Side-chain changes in a minibinder for a Hymenobacter glyoxalase family protein

The starting design was a 94-residue minibinder directed at a glyoxalase/bleomycin resistance/extradiol dioxygenase family protein from Hymenobacter. All structures and binding effects described here were computed, and none was measured.

Target sequence: MATSIFIDLPVKELSASVAFFNQLGFQFNAQMTDERGTCMIISETIYVMLLVEPFFQTFTSKPLVNAHQANEAILCLSVDSRTEVDRIADAALAAGGTSVPQQPQNEAEFMYDRNFQDLDGHLWNILYMDPAFAEQPASVEAAAQ

Starting binder sequence: GFTFSEEEDSLVATKEEDGEKLVIILAPDYQLIYLTNNEQISVNLSSKDEEIVDEALEFFDELKEAEELSFEEAKELAKEFIEELEEKIEELNQ

Backbone model:
């Protein structure tokens, strides 16, 4: 049995976040959806729970990070093509997301990625690794994108 | 009946029966989203006139008054409504 991951993200307004990710083409699990949160399906074993801040706060005594002002984590998602990277990133910007300035990349020709912050400032990176160049060992830099 | 909630600029209606769930969302950007165990359908109202937004708001009011809808009746009503709005939006874009 493969391990699943459920990544919990606090959101200020659930319906706005659902609409945002719906525009990117993500699907949701209706059974796990109510006024407090939803389950966004990334893949068979990878899920993102979008939880309103009051509900998220019931699981921890620590203050929530303001992701617009500080880095918390980067959610890196691999996709199958450069076109899919652009489709998702362009949709995110059209839906009200923002890009974050990146350090100048010493671009590996086999990797293509774009970032955006969602409506709550959570940082996403959408990544394509070209199979034609994947015969070289992956670097720590490429894995960290 | 439906369970209703309001965020600042959105409306959510939820109905559940026997492990099935129906969620209808009018989001702050005026996306109307229909979500069931098997389907996710949406229409963007923000590029249309106020009349279509008013129809969506009236639909939520109708759900509040529809005390005795079965789960399957509610799904059919909501799906027909969103499909009708899609058609109206396409006509306005011609």

The binder laid its sheet across a target helix and the strand and loop that followed it. On the target helix, binder Pro28 rested against Ser15 and Ala16, binder Gln31 and Ile33 met Ala19, and binder Gln31, Gln40 and Ser42 hydrogen-bonded to Asn22. Further along, binder Lys21, Val23, Leu35 and Asn37 covered the target between Phe28 and Thr33. At one edge, binder Glu7 and Glu8 lay near target Glu13. Each variant was built on the current lead, the best design up to that point, and compared with it.

1. With Val12Trp applied, predicted binding was enhanced. Valine, on the binder's second strand, had only grazed target Ser15, whereas tryptophan lay against target Leu14, Ser15, Thr33, Asp34 and Glu35. The broad indole ring probably filled space between helix and loop that valine could not reach. Elsewhere, binder Glu7 no longer sat close to the like charge of target Glu13, and binder Gln31 lost its hydrogen bond to target Gln23. This variant became the current lead.

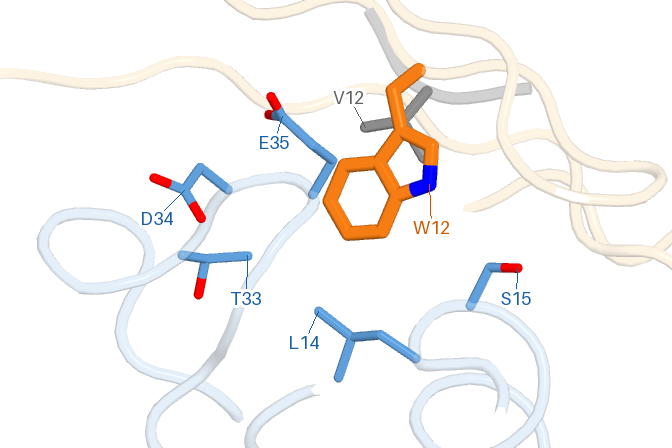
Val12Trp beside target Leu14, Ser15, Thr33, Asp34 and Glu35, with the old side chain gray, the new one orange and target residues blue. In every panel, a dashed line is a polar contact in that particular model; the description keeps to bonds found in a majority of the models.

2. Our model estimated that Ser10Tyr/Lys21Val/Gln40Glu greatly diminished binding. No reliable bound arrangement emerged. In the lead, binder Ser10 had hydrogen-bonded to target Ser15, Lys21 to the backbone of target Thr33, and Gln40 to target Asn22 and the backbone of Phe26 and Phe28. Valine has no side-chain donor and glutamate lacks the donor of an amide, so lost hydrogen bonds were a plausible cause, though no single change could be blamed.

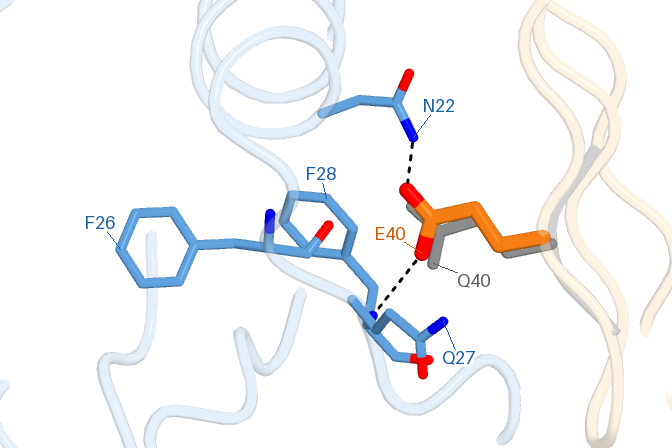
Gln40Glu with target Asn22, Phe26, Gln27 and Phe28.

3. For Lys21Asp/Val23Ile/Asn37Gly/Ser42Thr, the computed verdict was much weaker binding. The binder could not be placed with confidence. The original residues had all touched the target: Lys21 at Ala30, Gln31 and Thr33, Val23 at Thr33, Asn37 at Gln31 and Ser42 at Asn22. Aspartate may have been too short to stand in for lysine, and too acidic for a loop bearing target Asp34, while glycine removed a hydrogen-bonding amide.

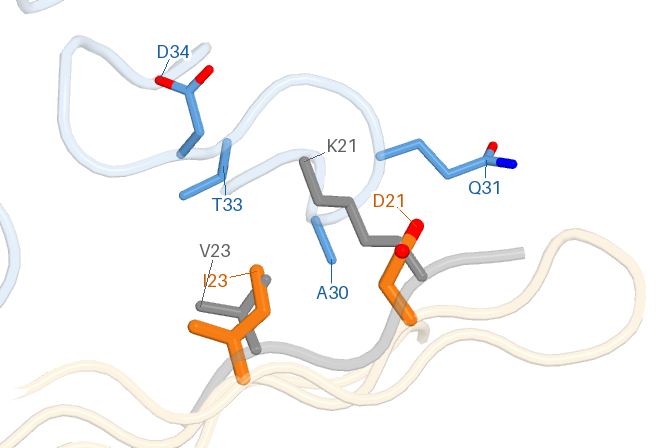
Lys21Asp and Val23Ile with target Ala30, Gln31, Thr33 and Asp34.

4. The binder carrying Glu20Asp roughly matched the current lead in predicted binding. Both acids, on the binder's third strand, made only glancing contact with target Gln31, so shortening the side chain altered little at the interface. The change was not kept.

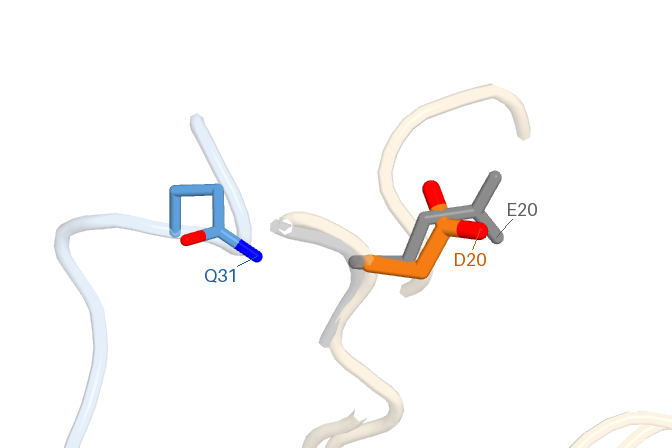
Glu20Asp near target Gln31.

5. With Lys21Asn/Ile25Phe/Gln31Thr/Gln40Met applied, binding was expected to be sharply reduced. The model found no dependable position for the binder. Binder Gln31 and Gln40 had both hydrogen-bonded to target Asn22; threonine has less reach, and methionine cannot reproduce an amide's bonds. The variant also shortened Lys21 and put a ring at binder position 25, where isoleucine had brushed target Ser15 and Val18. Any of these could have contributed.

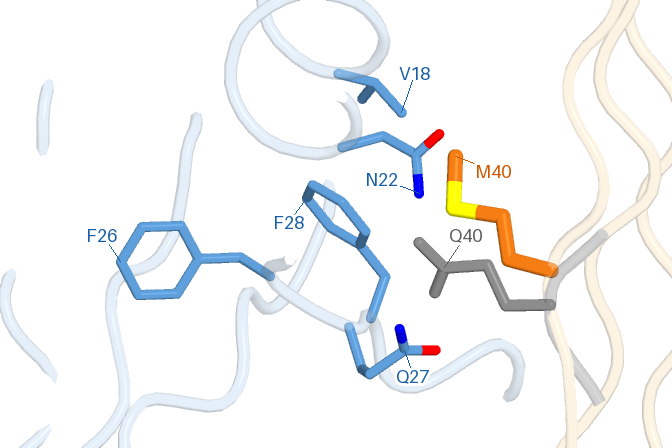
Gln40Met with target Val18, Asn22, Phe26, Gln27 and Phe28.

6. The model estimated that Asp9Asn/Lys15Tyr/Tyr30Ile/Phe81Val boosted binding. None of the replaced residues had held a steady target contact. Asn9, in a binder loop, now lay against target Glu13 and hydrogen-bonded to it, as suits a neutral amide beside an acid, and Ile30, on the fourth strand, reached target Ala16. Binder Tyr15 and Val81 made no lasting contact. Binder Glu8 moved clear of target Glu13, although binder Glu7 now met another acid, target Glu35. The credit could not be apportioned, and all four changes entered the current lead.

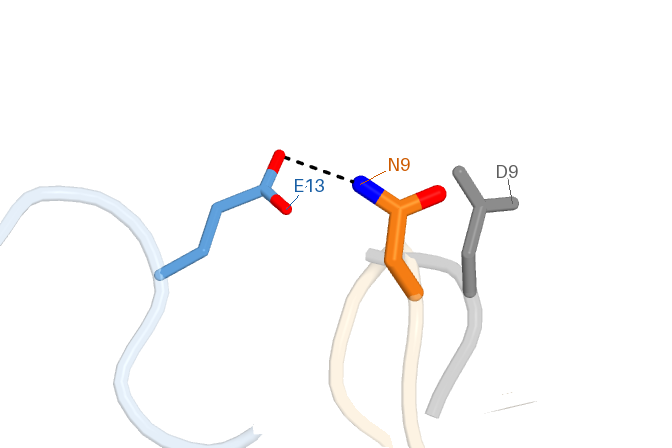
Asp9Asn beside target Glu13.

7. The prediction for Trp12Phe/Lys21Ser/Ile33Val/Leu35Tyr was far poorer binding. No trustworthy complex was obtained. Besides truncating Lys21, the variant shrank the ring spanning the target's helix and loop, trimmed binder Ile33 where it covered target Val18 and Ala19, and enlarged binder Leu35 over target Phe28, Ala30 and Thr33. Keeping these positions largely hydrophobic was apparently not enough, though their effects were confounded with that of Lys21Ser.

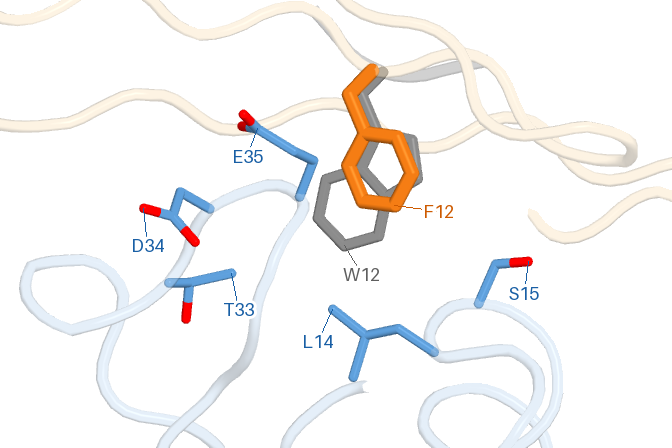
Trp12Phe with target Leu14, Ser15, Thr33, Asp34 and Glu35.

8. Carrying Glu20Asp, the current lead fell far behind its unchanged form in modelled binding. Position 20 again only skimmed target Gln31, but binder Asn37 lost its hydrogen bond to that residue and binder Glu8 returned to the vicinity of target Glu13. These indirect shifts may have mattered, yet the local contacts did not explain why a change that was neutral in variant 4 was costly in this background.

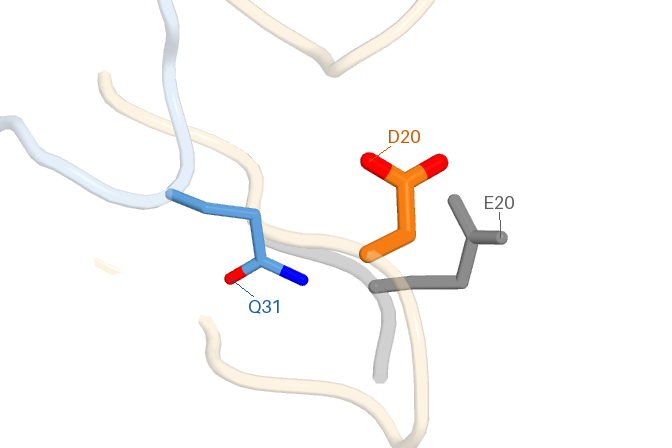
Glu20Asp and the neighboring target Gln31.

9. With Leu22Gly applied, predicted binding dropped steeply. Neither residue had a steady target contact, and the shifts elsewhere were mixed, with binder Asn9 no longer resting on target Glu13 and binder Ile30 gaining target Ala19. Because side chains alternate sides along a strand, Leu22 probably faced the binder's core. Glycine, which favors strands poorly, may have loosened the support for binder Lys21 and Val23.

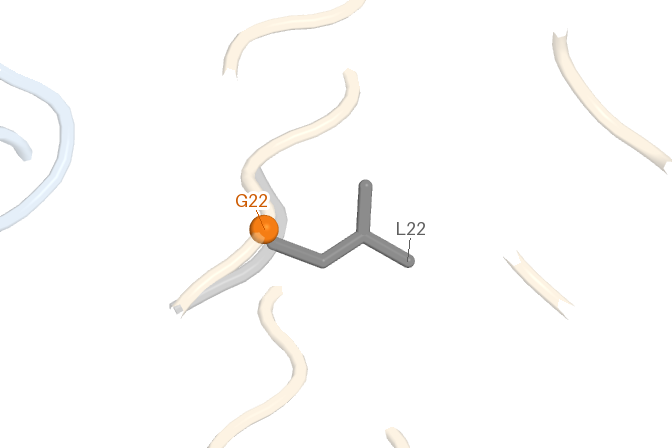
Leu22Gly, with no target residue close enough to be drawn.

10. By the model's estimate, Asn38Asp left binding essentially unchanged. This binder loop position had no persistent contact with the target as either amide or acid, which probably explained why the added charge was tolerated. The current lead was retained.

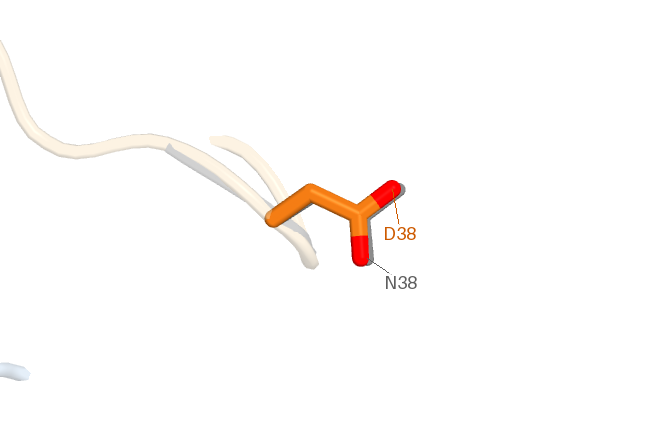
Asn38Asp, with no target residue near enough to appear.

11. For Thr36Val, the computed verdict was much worse binding. Both side chains, on the binder's fourth strand, scarcely reached target Ala30. However, the adjacent binder Asn37 lost its hydrogen bond to target Gln31, and binder Ile25 came away from target Ser15. Valine resembles threonine in shape but lacks its hydroxyl, which may have helped to position the Asn37 loop.

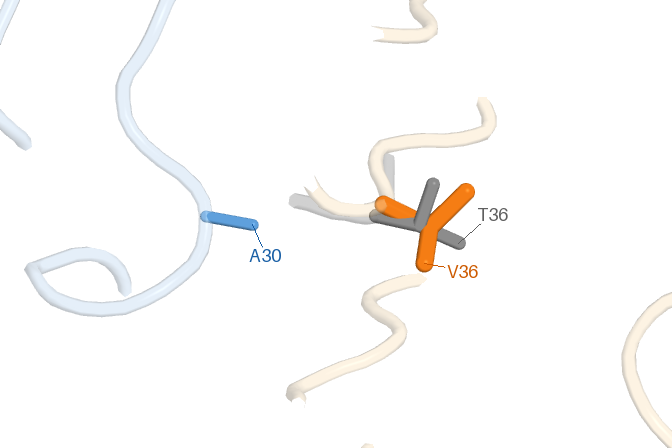
Thr36Val near target Ala30.

12. The binder carrying Lys21Glu/Val23Glu/Ile25Val/Gln40Arg was predicted to underperform the current lead by a wide margin. Its placement on the target was uncertain. Binder Lys21 and Val23 had both met target Thr33, so the new glutamates risked repulsion from target Asp34 and Glu35. Arginine was unlikely to mimic the hydrogen bonds of binder Gln40, and valine offered less surface than Ile25 to target Ser15. These possibilities could not be separated.

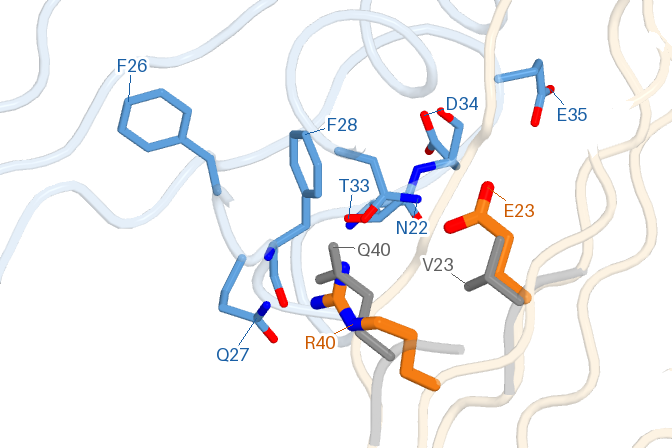
Gln40Arg and Val23Glu, laid onto the earlier design's pose, with target Asn22, Phe26, Gln27, Phe28, Thr33, Asp34 and Glu35.

13. With Lys21His/Ile33Tyr/Asn37Gln applied, modelled binding was greatly reduced. No convincing binding mode was found. Tyrosine may have been too bulky for the place that binder Ile33 occupied against target Val18 and Ala19. The variant also removed Lys21 and lengthened the amide that had hydrogen-bonded to target Gln31, so the cause remained open.

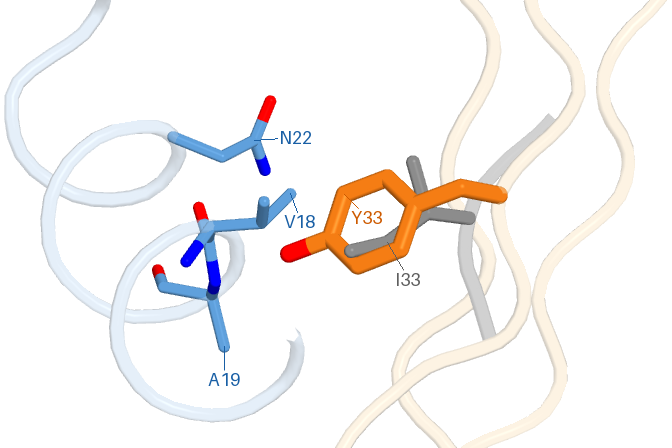
Ile33Tyr with target Val18, Ala19 and Asn22.

14. Our model estimated that Glu20Lys/Lys21His/Ala27Leu/Ser42Thr weakened binding severely. Binder His21 still lay against target Ala30 and Gln31 but lacked lysine's hydrogen bond to the Thr33 backbone. Binder Leu27 extended alanine's contact with target Ser15 to Ala19, Thr42 kept the bond to target Asn22, and Lys20 had no stable contact. Elsewhere, binder Asn9 left target Glu13 and the acidic Glu8 approached it. Both the missing bonds and the bulk at position 27 may have contributed.

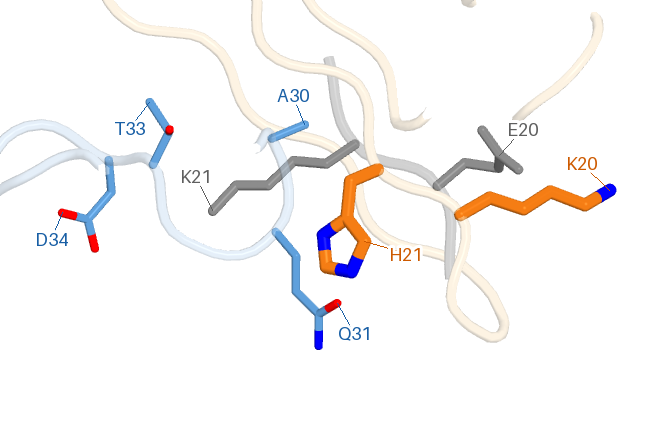
Lys21His and Glu20Lys with target Ala30, Gln31, Thr33 and Asp34.

15. The prediction for Glu7Thr/Leu11Arg/Ala78Thr was better binding. Glu7, on the binder's first strand, had pressed against the like charge of target Glu35, whereas none of the new side chains touched the target consistently. Binder Asn9 gained a backbone hydrogen bond to target Ser15, while Trp12 lost contact with target Thr33. Relief of repulsion was a reasonable explanation, although Glu7Thr was not tested alone. All three changes passed into the current lead.

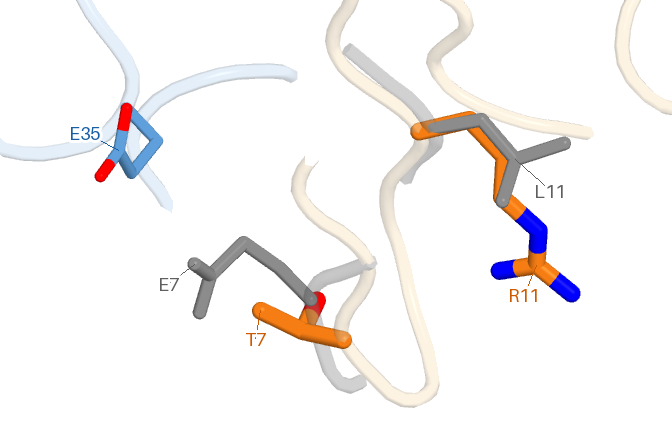
Glu7Thr and Leu11Arg with target Glu35.

16. The binder carrying Ser10Gly/Ala27Met/Gln31Arg fell well short of the current lead in predicted binding. Binder Arg31 kept glutamine's contacts with target Ala19 and Asn22 and added Gln23, Met27 reached beyond target Ser15 to Ala16, and Gly10, like serine, remained marginal. Around target Ser15, binder Thr7 and Trp12 formed new hydrogen bonds, but the Asn9 backbone bond and the packing of Trp12 and Ile25 disappeared. The longer residue at position 27 may have displaced them.

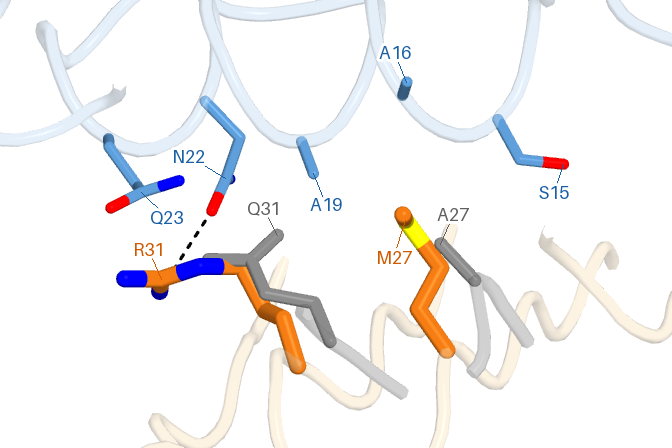
Gln31Arg and Ala27Met with target Ser15, Ala16, Ala19, Asn22 and Gln23.

17. With Ala27Phe applied, expected binding was far lower. The ring, on the binder's third strand, touched target Ala16 as well as Ser15, but binder Asn9 and Trp12 lost their hold on Ser15, and binder Ser5 left target Glu35. This isolated change suggested that bulk here pushed neighboring residues off the target helix, consistent with the leucine and methionine variants.

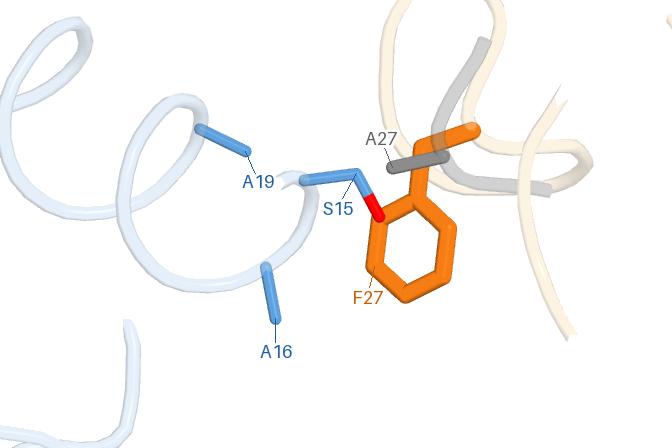
Ala27Phe with target Ser15, Ala16 and Ala19.

18. The model estimated that Glu20Asn/Leu35Ile/Asn38Glu made little difference to binding. Binder Ile35 preserved leucine's contacts with target Phe28 and Ala30, though not Thr33. Binder Asn20 stayed at the fringe of target Gln31, and Glu38, like asparagine, had no steady contact. The Asn9 backbone bond to target Ser15 was lost here too, so that loss alone probably did not account for the preceding outcomes. The changes were not kept.

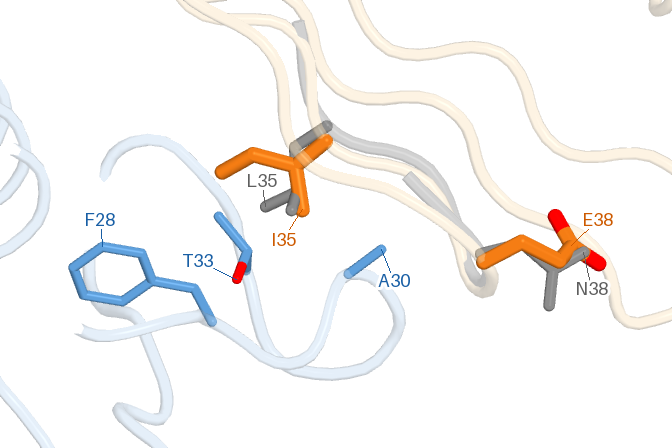
Leu35Ile and Asn38Glu with target Phe28, Ala30 and Thr33.

The best design overall was variant 15, which carried Glu7Thr/Asp9Asn/Leu11Arg/Val12Trp/Lys15Tyr/Tyr30Ile/Ala78Thr/Phe81Val. It was predicted to bind far better than the starting design, through a confidently modelled interface.

Final binder sequence: GFTFSETENSRWATYEEDGEKLVIILAPDIQLIYLTNNEQISVNLSSKDEEIVDEALEFFDELKEAEELSFEEAKELTKEVIEELEEKIEELNQ

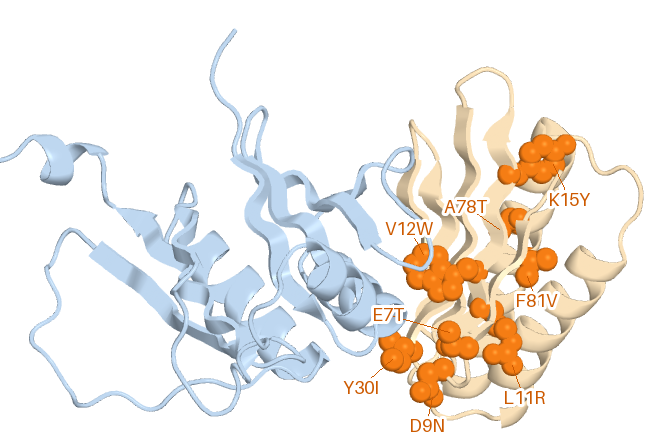
The whole final complex, with the target pale blue, the binder pale orange and side chains that differ from the start as orange spheres.

Taken together, the predictions favored a large aromatic residue at binder position 12, between the target's helix and acidic loop, and a small one at position 27, against target Ser15. The better designs used aliphatic side chains at binder positions 23, 25, 30, 33 and 35 to cover the target helix, Phe28, Ala30 and Thr33, with isoleucine tolerated for Leu35. They also retained a polar network: binder Gln31, Gln40 and Ser42 at target Asn22, Gln40 and Lys21 at the target backbone, and Asn37 at target Gln31. Every variant replacing Lys21 or Gln40 fared far worse in the model, although neither was changed alone.

The predictions further favored neutral polar residues at binder positions 7 and 9, near target Glu35 and Glu13, again on the evidence of combined changes. They argued against acids facing that acidic edge, against bulk at position 27, and against Leu22Gly and Thr36Val, which appeared to disturb the binder's support for its contacts. Binder position 38 accepted an acid, whereas the tolerance of position 20 depended on the surrounding sequence.